Antibody side chains at the surface of a RelE/ParE family toxin

This site on a Raoultibacter type II toxin-antitoxin system RelE/ParE family toxin mixes acidic, basic and hydrophobic side chains across helices, strands and a loop. An antibody Fv has to cover the nonpolar parts while giving partners to the polar groups it takes out of water.

Target sequence: MIFLAVRLTMLDYVIGPAMRKDLKKIKSKDLAQIISAAIDSIREDPSCGTAKVGDLAGLVVYRFSHKGVSYRLGYYYSSERSAIVFSLFDTREDFYSRAKRVYDPKTLDASGSSVS

Starting Fv: VH: EVQLVESGGGLVQPGGSLRLSCAASGFTFRSYFMTWVRQAPGKGLEWVSYISPFGSSTYYADSVKGRFTISRDNSKNTLYLQMNSLRAEDTAVYYCARPFRFWSGGDFDVWGQGTLVTVSS VL: DIQMTQSPSSLSASVGDRVTITCQASQDIDDWLNWYQQKPGKAPKLLIYDATNLQTGVPSRFSGSGSGTDFTFTISSLQPEDIATYYCQQSYGLPATFGQGTKVEIK

Modelled complex:
Amino acid sequence: MIFLAVRLTMLDYVIGPAMRKDLKKIKSKDLAQIISAAIDSIREDPSCGTAKVGDLAGLVVYRFSHKGVSYRLGYYYSSERSAIVFSLFDTREDFYSRAKRVYDPKTLDASGSSVS
Amino acid sequence: EVQLVESGGGLVQPGGSLRLSCAASGFTFRSYFMTWVRQAPGKGLEWVSYISPFGSSTYYADSVKGRFTISRDNSKNTLYLQMNSLRAEDTAVYYCARPFRFWSGGDFDVWGQGTLVTVSS
Amino acid sequence: DIQMTQSPSSLSASVGDRVTITCQASQDIDDWLNWYQQKPGKAPKLLIYDATNLQTGVPSRFSGSGSGTDFTFTISSLQPEDIATYYCQQSYGLPATFGQGTKVEIK
Repeated sequence: MIFLAVRLTMLDYVIGPAMRKDLKKIKSKDLAQIISAAIDSIREDPSCGTAKVGDLAGLVVYRFSHKGVSYRLGYYYSSERSAIVFSLFDTREDFYSRAKRVYDPKTLDASGSSVS
Repeated sequence: EVQLVESGGGLVQPGGSLRLSCAASGFTFRSYFMTWVRQAPGKGLEWVSYISPFGSSTYYADSVKGRFTISRDNSKNTLYLQMNSLRAEDTAVYYCARPFRFWSGGDFDVWGQGTLVTVSS
Repeated sequence: DIQMTQSPSSLSASVGDRVTITCQASQDIDDWLNWYQQKPGKAPKLLIYDATNLQTGVPSRFSGSGSGTDFTFTISSLQPEDIATYYCQQSYGLPATFGQGTKVEIK
């Protein structure tokens, strides 16, 4: 008899300042639900996104599509907070240029709290 | 149907302790930040405390900081408020509240019916 | 903490009157402002979020406007069932503070 593997504990998370503004713009209930489900998937298995390199090293990006639009959800693990920080959400077209402007792994690791 | 049900209120002496519970159903509780709000008899609403989905981040109003502890048990879909060193000013109906935006500390679209805490000699 | 100041603290109006309540924040909160209705013995009910957006199922006689620090809540034609206390709340920062409330009564 083979036992099922024990499920990993879901990680806690926080919403970074840019991500709060991105999420506020979302008026579609359907899209909001899909984002919540994506966040839960990432919390269950943070490796499900694609780790970035170069200028964006330390950032992980989760990809999904909804009604023909491709979206990107940026996150990283903060050891200081013992939580995943969701840092950015946008369409594929805008995401990477925005990420290069706002993402700083030294700053994010050192200061990564919005509230506590 | 999305539902929140508070329990654990009652009469307690000043300096005493009480633990409130909030049973959640009809939504994915572990995905939501959750909030306690209270209302003293005949008074306005006061935001009390807020907790991240697994409890690693908590925030308290200055009026309760150091005396109250928010916690949750996601396996039981239950939010808690441990209240210590109770004062007469803590007398209120206590509500648990869920934001319609799962990450928010406001915009509460679901409230329980509340549980009354009375702190009196 | 962000302080929220409502005016007036109470008002009386006739059925059919336009009722206006104001809310002022102690700092710029953009449009991160909600309005709640609370009837006696009941939990609050969210009416308006993000200053201007009507929650599903809320009658169109309710509206909100403003951004920054000054916000207005309006009942275009007061109905008997609108007797309640109304609260503004900022969701810009933590704690997500409420105004003191405005009690609305029928003359």

All structures and outcomes here are computed predictions, with no affinity measured. Numbering is sequential along each chain and follows no antibody scheme. Binder residues are marked VH or VL, and unmarked residues are the target's. Each variant is made from, and compared with, the template, the best design so far.

The first swap is VH serine 57 to asparagine, in CDR-H2, where the serine only grazes Asp12. The variant ranks better and becomes the template. The asparagine lies against Val14 and Arg81 and hydrogen bonds to the backbone and side chain of Arg81. Nearby, VH Phe33 reaches Val14, and VH Ser56 bonds to the backbones of Arg81 and Ser82. The longer amide probably spans a gap that serine cannot.

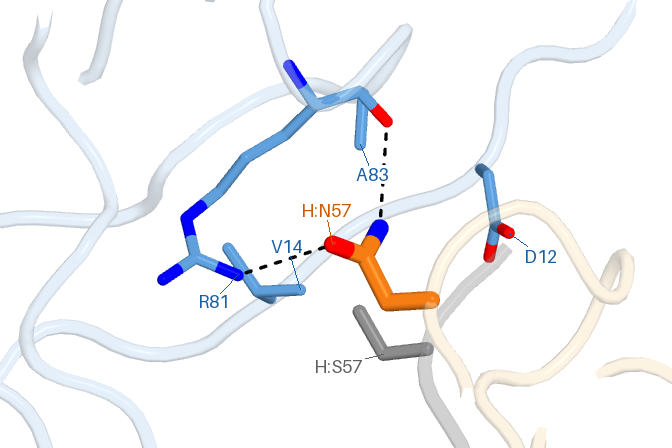
VH serine 57 to asparagine, with the old side chain gray, the new one orange, and target Asp12, Val14, Arg81 and Ala83 blue. Dashes in these pictures mark polar contacts in a single prediction; the text follows the consensus of the predictions, so the two can differ.

VH phenylalanine 54 to arginine replaces a residue whose ring rests on Met10, Asp12 and Arg43 and whose backbone bonds to Asp12. This variant ranks lower. The arginine keeps that bond, touches Met10, Leu11 and Asp12, and bonds to the Met10 backbone, but both it and VH Arg30 lose contact with Arg43. Another positive charge may be unwelcome so near Arg43.

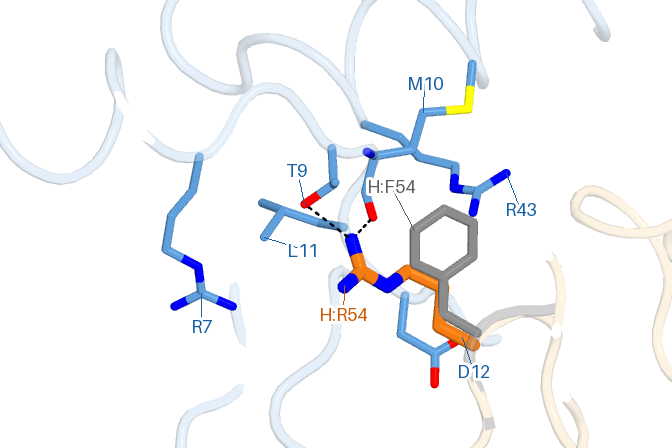
VH phenylalanine 54 to arginine, beside target Met10, Leu11, Asp12 and Arg43.

VH serine 52 to aspartate alters a side chain that hydrogen bonds to Asp12. The swap is predicted to be very harmful. No reliable pose emerges, so the new contacts are unknown, but replacing a hydroxyl donor with a carboxylate would plausibly repel Asp12.

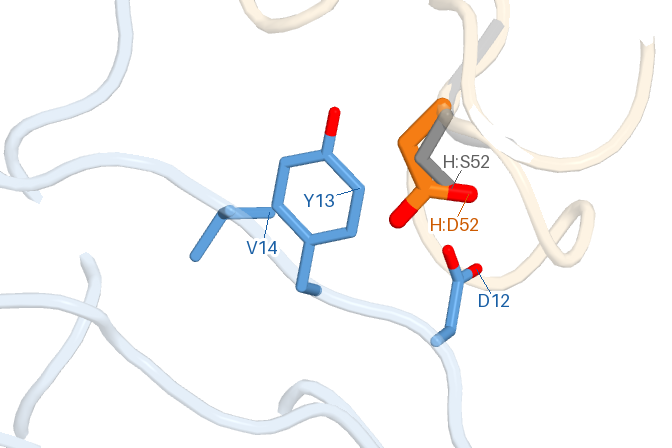
VH serine 52 to aspartate, overlaid on the template's pose near target Asp12, Tyr13 and Val14.

In CDR-H1, VH arginine 30 to asparagine changes a residue that bonds to Arg43 through its backbone. The ranking hardly moves, and the template stays. Asparagine makes the same bond, as expected of a contact that needs no particular side chain.

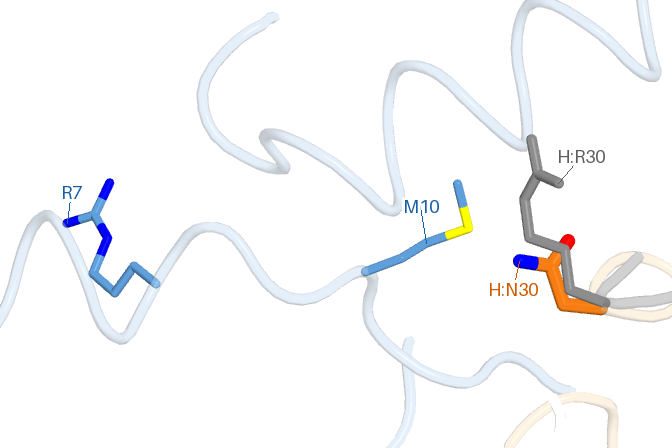
VH arginine 30 to asparagine, with target Arg7 and Met10.

VL aspartate 31 to tryptophan exchanges the CDR-L1 residue that forms a salt bridge with Lys24. The variant ranks far worse and cannot be placed on the target with confidence. Loss of the charge pair is a likely cause, though the bulk of the indole could also contribute.

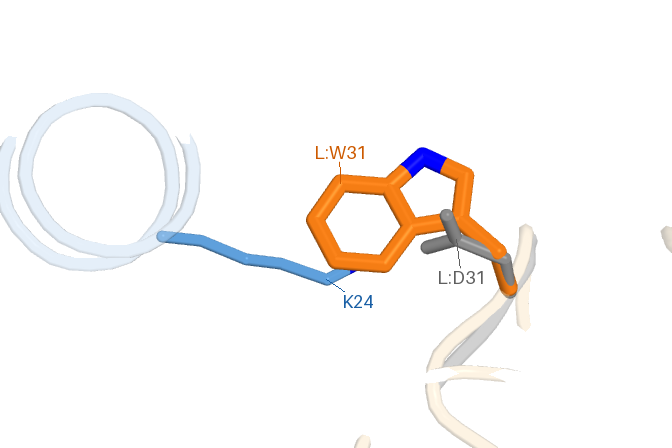
VL aspartate 31 to tryptophan, overlaid on the template's pose beside target Lys24.

Next door, VL tryptophan 32 to phenylalanine changes the ring lying against Arg20 and Lys24. This design is predicted to bind more weakly. Phenylalanine touches Lys21 and Lys24 but leaves Arg20, suggesting that the broader indole is better at covering Arg20 and Lys24 together.

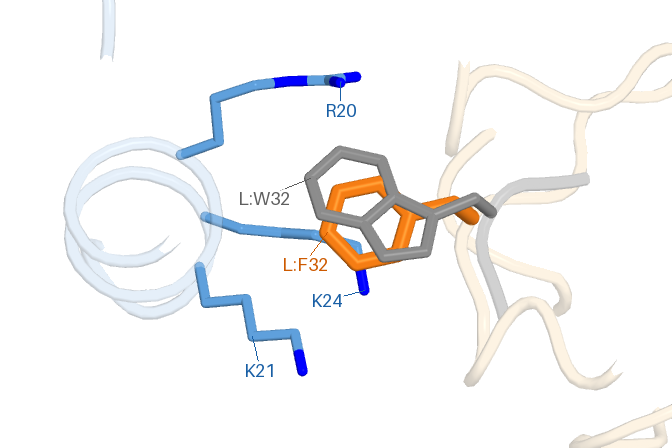
VL tryptophan 32 to phenylalanine, with target Arg20, Lys21 and Lys24.

VH glycine 105 to tyrosine adds a side chain in CDR-H3, where the glycine just brushes Ser116. It ranks higher, and the tyrosine joins the template. The ring settles against Arg20, although VH Arg30 loses its backbone bond to Arg43. Aromatic faces suit arginine's flat, charged group, which may explain the gain.

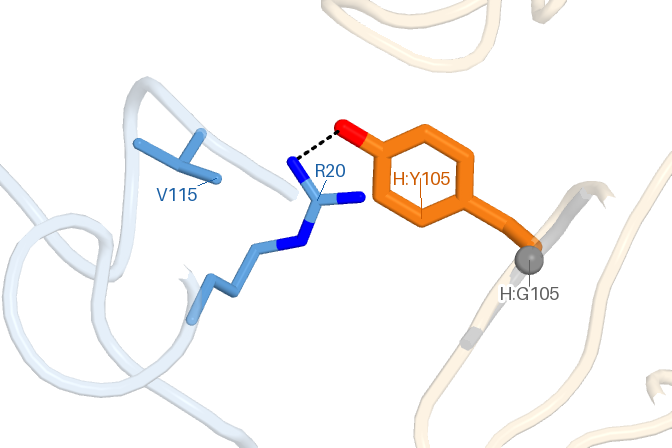
VH glycine 105 to tyrosine, with target Arg20 and Val115.

VH phenylalanine 54 to glycine removes the ring that contacts Met10, Asp12 and Arg43. The variant ranks far better and is carried forward. The backbone bond to Asp12 survives, VH Arg30 regains Met10 and Arg43, and VH Ser31 bonds to Asp40. In exchange, VH Phe33 leaves Val14, and VH Ser56 loses its side-chain bonds to Asp12 and Arg81. Less bulk, or glycine's backbone freedom, probably lets CDR-H1 seat more closely.

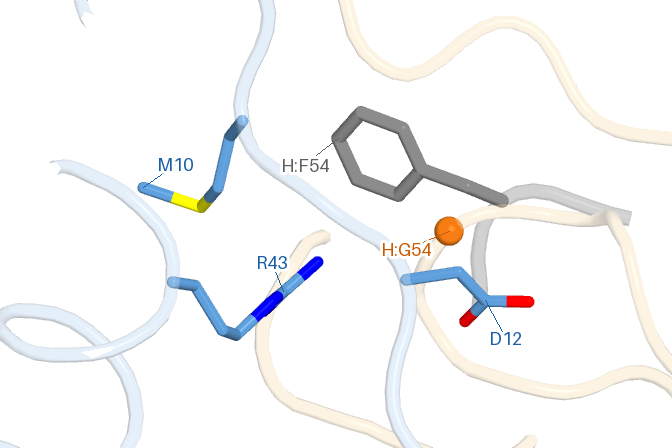
VH phenylalanine 54 to glycine, with target Met10, Asp12 and Arg43.

In CDR-L3, VL serine 91 to tryptophan enlarges a residue whose backbone bonds to Arg20. The swap is predicted to be harmless but no improvement, and is not kept. The bond persists, the indole meets Arg20 and Lys24, and VH Trp103 reaches Ile15. The contacts do not explain why this extra packing brings nothing.

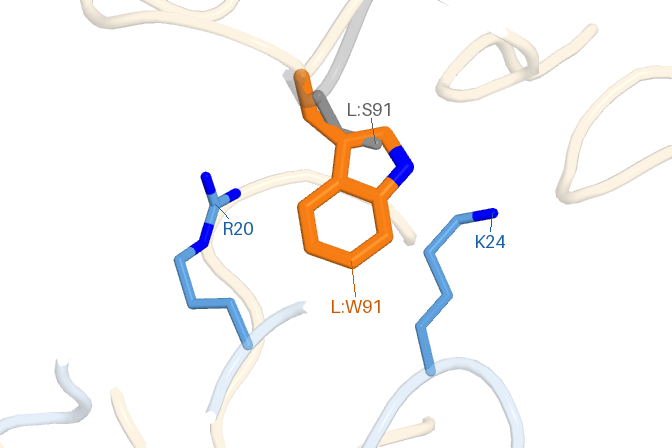
VL serine 91 to tryptophan, beside target Arg20 and Lys24.

VH proline 53 to tyrosine replaces a residue nestled against Tyr13. The result ranks far lower. Tyrosine still touches Tyr13, and some contacts appear elsewhere, but VH Arg30 loses Arg43, VH Ser31 loses Asp40 and VH Phe33 loses Tyr13. Proline's compact, rigid ring may hold CDR-H2 in a shape that leaves room for CDR-H1.

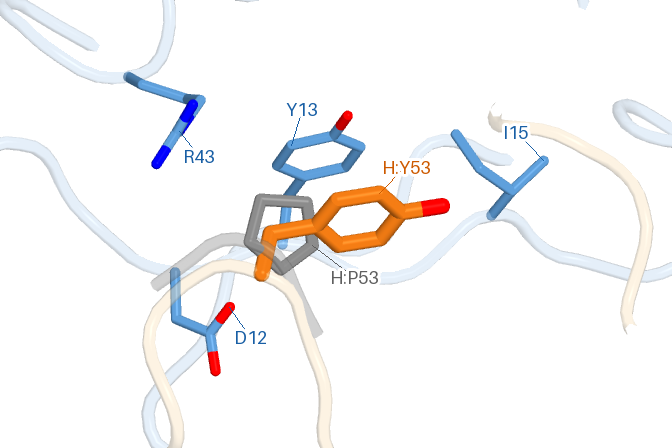
VH proline 53 to tyrosine, with target Asp12, Tyr13, Ile15 and Arg43.

VH serine 31 to lysine lengthens a residue that bonds to Tyr13 by its backbone and Asp40 by its hydroxyl. It ranks level with the template, which keeps serine. Lysine retains the backbone bond, forms a salt bridge with Asp40 and bonds to Ser36. The cost of ordering and desolvating a long charged chain may cancel these gains.

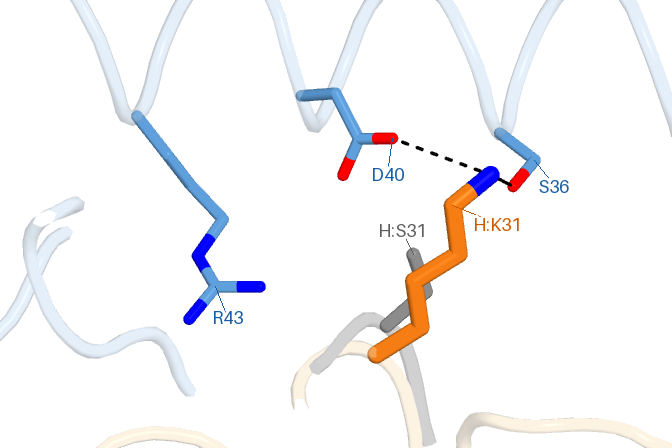
VH serine 31 to lysine, with target Ser36, Asp40 and Arg43.

VH arginine 101 to tyrosine changes a CDR-H3 residue that scarcely reaches Lys24. The predicted effect is neutral, so arginine stays. The tyrosine leans on Lys24, VL Asp50 forms a salt bridge with that lysine, and VH Trp103 gains Ile15 and Arg20. Why these additions leave the ranking unmoved is unclear.

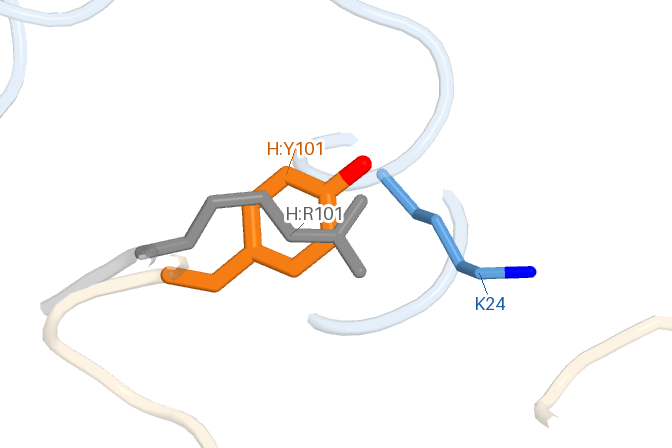
VH arginine 101 to tyrosine, beside target Lys24.

VH serine 52 to phenylalanine puts a ring in place of the hydroxyl bonded to Asp12. Predicted binding is much weaker. The ring contacts Tyr13 and Val14, but the bond is gone, and VH Asn57, VH Phe102 and VH Trp103 lose Val14, Tyr13 and Lys24, respectively. Together with the aspartate result, this suggests a need for a small, neutral hydrogen bond donor.

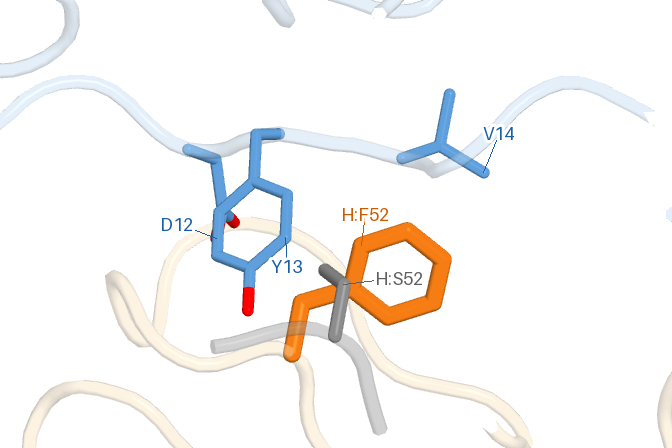
VH serine 52 to phenylalanine, with target Asp12, Tyr13 and Val14.

VH proline 53 to methionine offers a flexible chain where proline meets Tyr13. This variant ranks far worse. Methionine keeps that contact and VH Ser56 gains hydrogen bonds, yet VH Arg30 loses Met10 and Arg43, and VH Ser31 loses its backbone bond to Tyr13. As with tyrosine, CDR-H1 is disturbed, which supports a shaping role for proline.

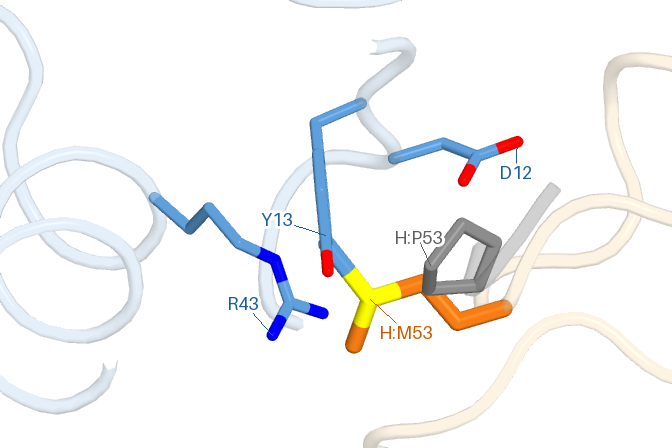
VH proline 53 to methionine, with target Asp12, Tyr13 and Arg43.

VH serine 56 to glycine trims a residue that touches Asp12 and bonds to it through the backbone. The ranking is essentially unchanged, as is the template. Glycine preserves the backbone bond, apparently the main contribution of this position.

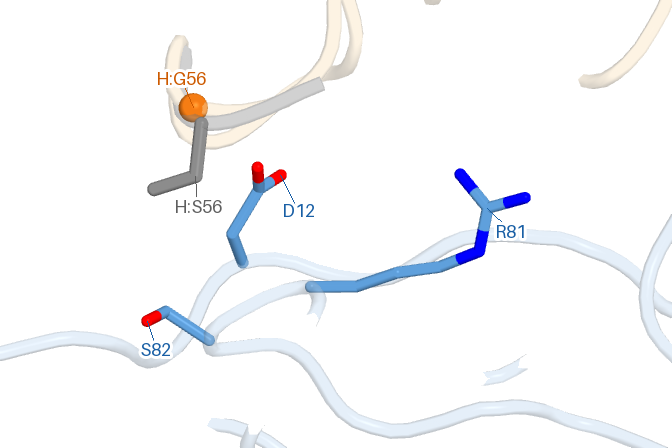
VH serine 56 to glycine, with target Asp12, Arg81 and Ser82.

VH glycine 54 to leucine adds a side chain where only the backbone engages Asp12. The swap is predicted to be harmful. Leucine keeps the bond and lies against Leu11 and Asp12, and VH Ser56 gains bonds. However, VH Arg30 loses Met10, VH Ser31 loses Asp40, and VH Asn57 loses its backbone bond to Asp12. Bulk here again seems to come at the expense of CDR-H1.

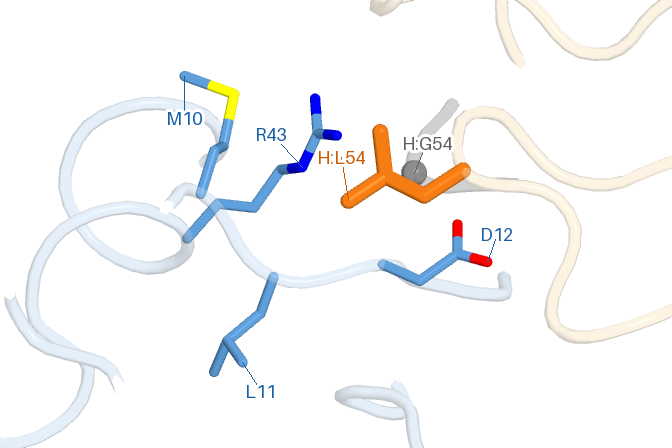
VH glycine 54 to leucine, with target Met10, Leu11, Asp12 and Arg43.

VH tyrosine 105 to arginine replaces the ring resting on Arg20. The two designs rank about equally, and tyrosine stays. The new arginine also lies against Arg20 despite their like charges. Flat guanidinium groups can stack, so covering Arg20 may matter more than aromatic character.

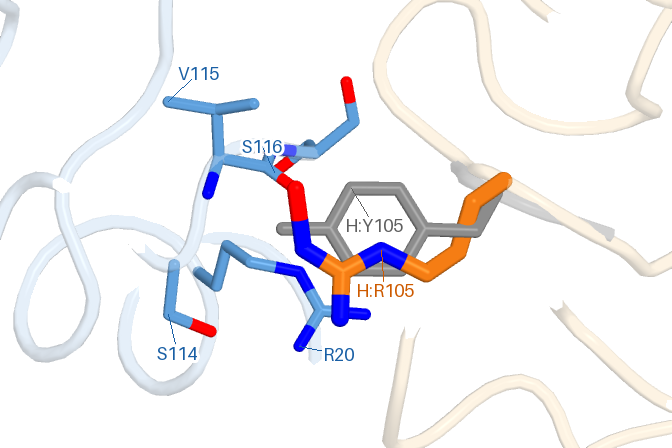
VH tyrosine 105 to arginine, with target Arg20, Ser114, Val115 and Ser116.

The best design overall combines VH serine 57 to asparagine, VH glycine 105 to tyrosine and VH phenylalanine 54 to glycine. It ranks far better than the starting Fv, and its interface is predicted with confidence.

Final Fv: VH: EVQLVESGGGLVQPGGSLRLSCAASGFTFRSYFMTWVRQAPGKGLEWVSYISPGGSNTYYADSVKGRFTISRDNSKNTLYLQMNSLRAEDTAVYYCARPFRFWSYGDFDVWGQGTLVTVSS VL: DIQMTQSPSSLSASVGDRVTITCQASQDIDDWLNWYQQKPGKAPKLLIYDATNLQTGVPSRFSGSGSGTDFTFTISSLQPEDIATYYCQQSYGLPATFGQGTKVEIK

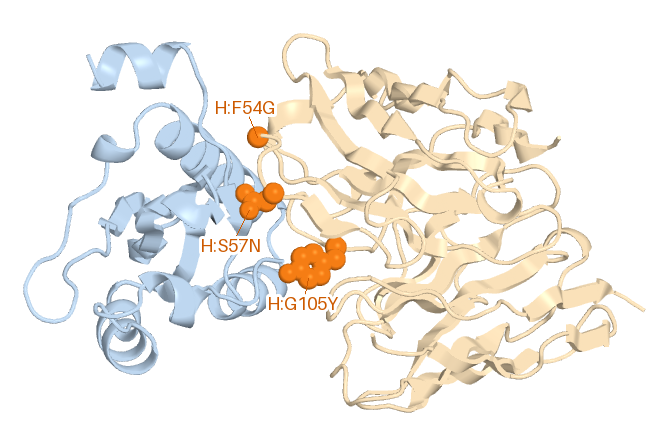
The whole final complex, with the target pale blue, the binder pale orange and the side chains that differ from the start as orange spheres.

The predictions favor a compact CDR-H2 that surrounds Asp12 with hydrogen bonds. This means a small hydroxyl at VH Ser52, a rigid VH Pro53 against Tyr13, no side chain at VH Gly54, and an amide at VH Asn57 that also reaches Val14 and Arg81. On the basic helix, they favor acidic VL Asp31 opposite Lys24, the broad ring of VL Trp32 across Arg20 and Lys24, and tyrosine or arginine at VH position 105 to cover Arg20. VH Phe102 lies against Tyr13, Ser36 and Ile39, and VH Trp103 against Leu23 and Lys24, though no variant tests either.

VH positions 30, 31, 56 and 101 and VL position 91 tolerate the swaps tried without benefit. The changes to avoid are an acid or a ring at VH 52, replacement of the proline at VH 53, bulk at VH 54, a bulky neutral residue at VL 31 and a smaller ring at VL 32. Added contacts alone do not ensure a higher ranking on this target, especially when they cost CDR-H1 its modelled hold on Tyr13, Asp40 and Arg43.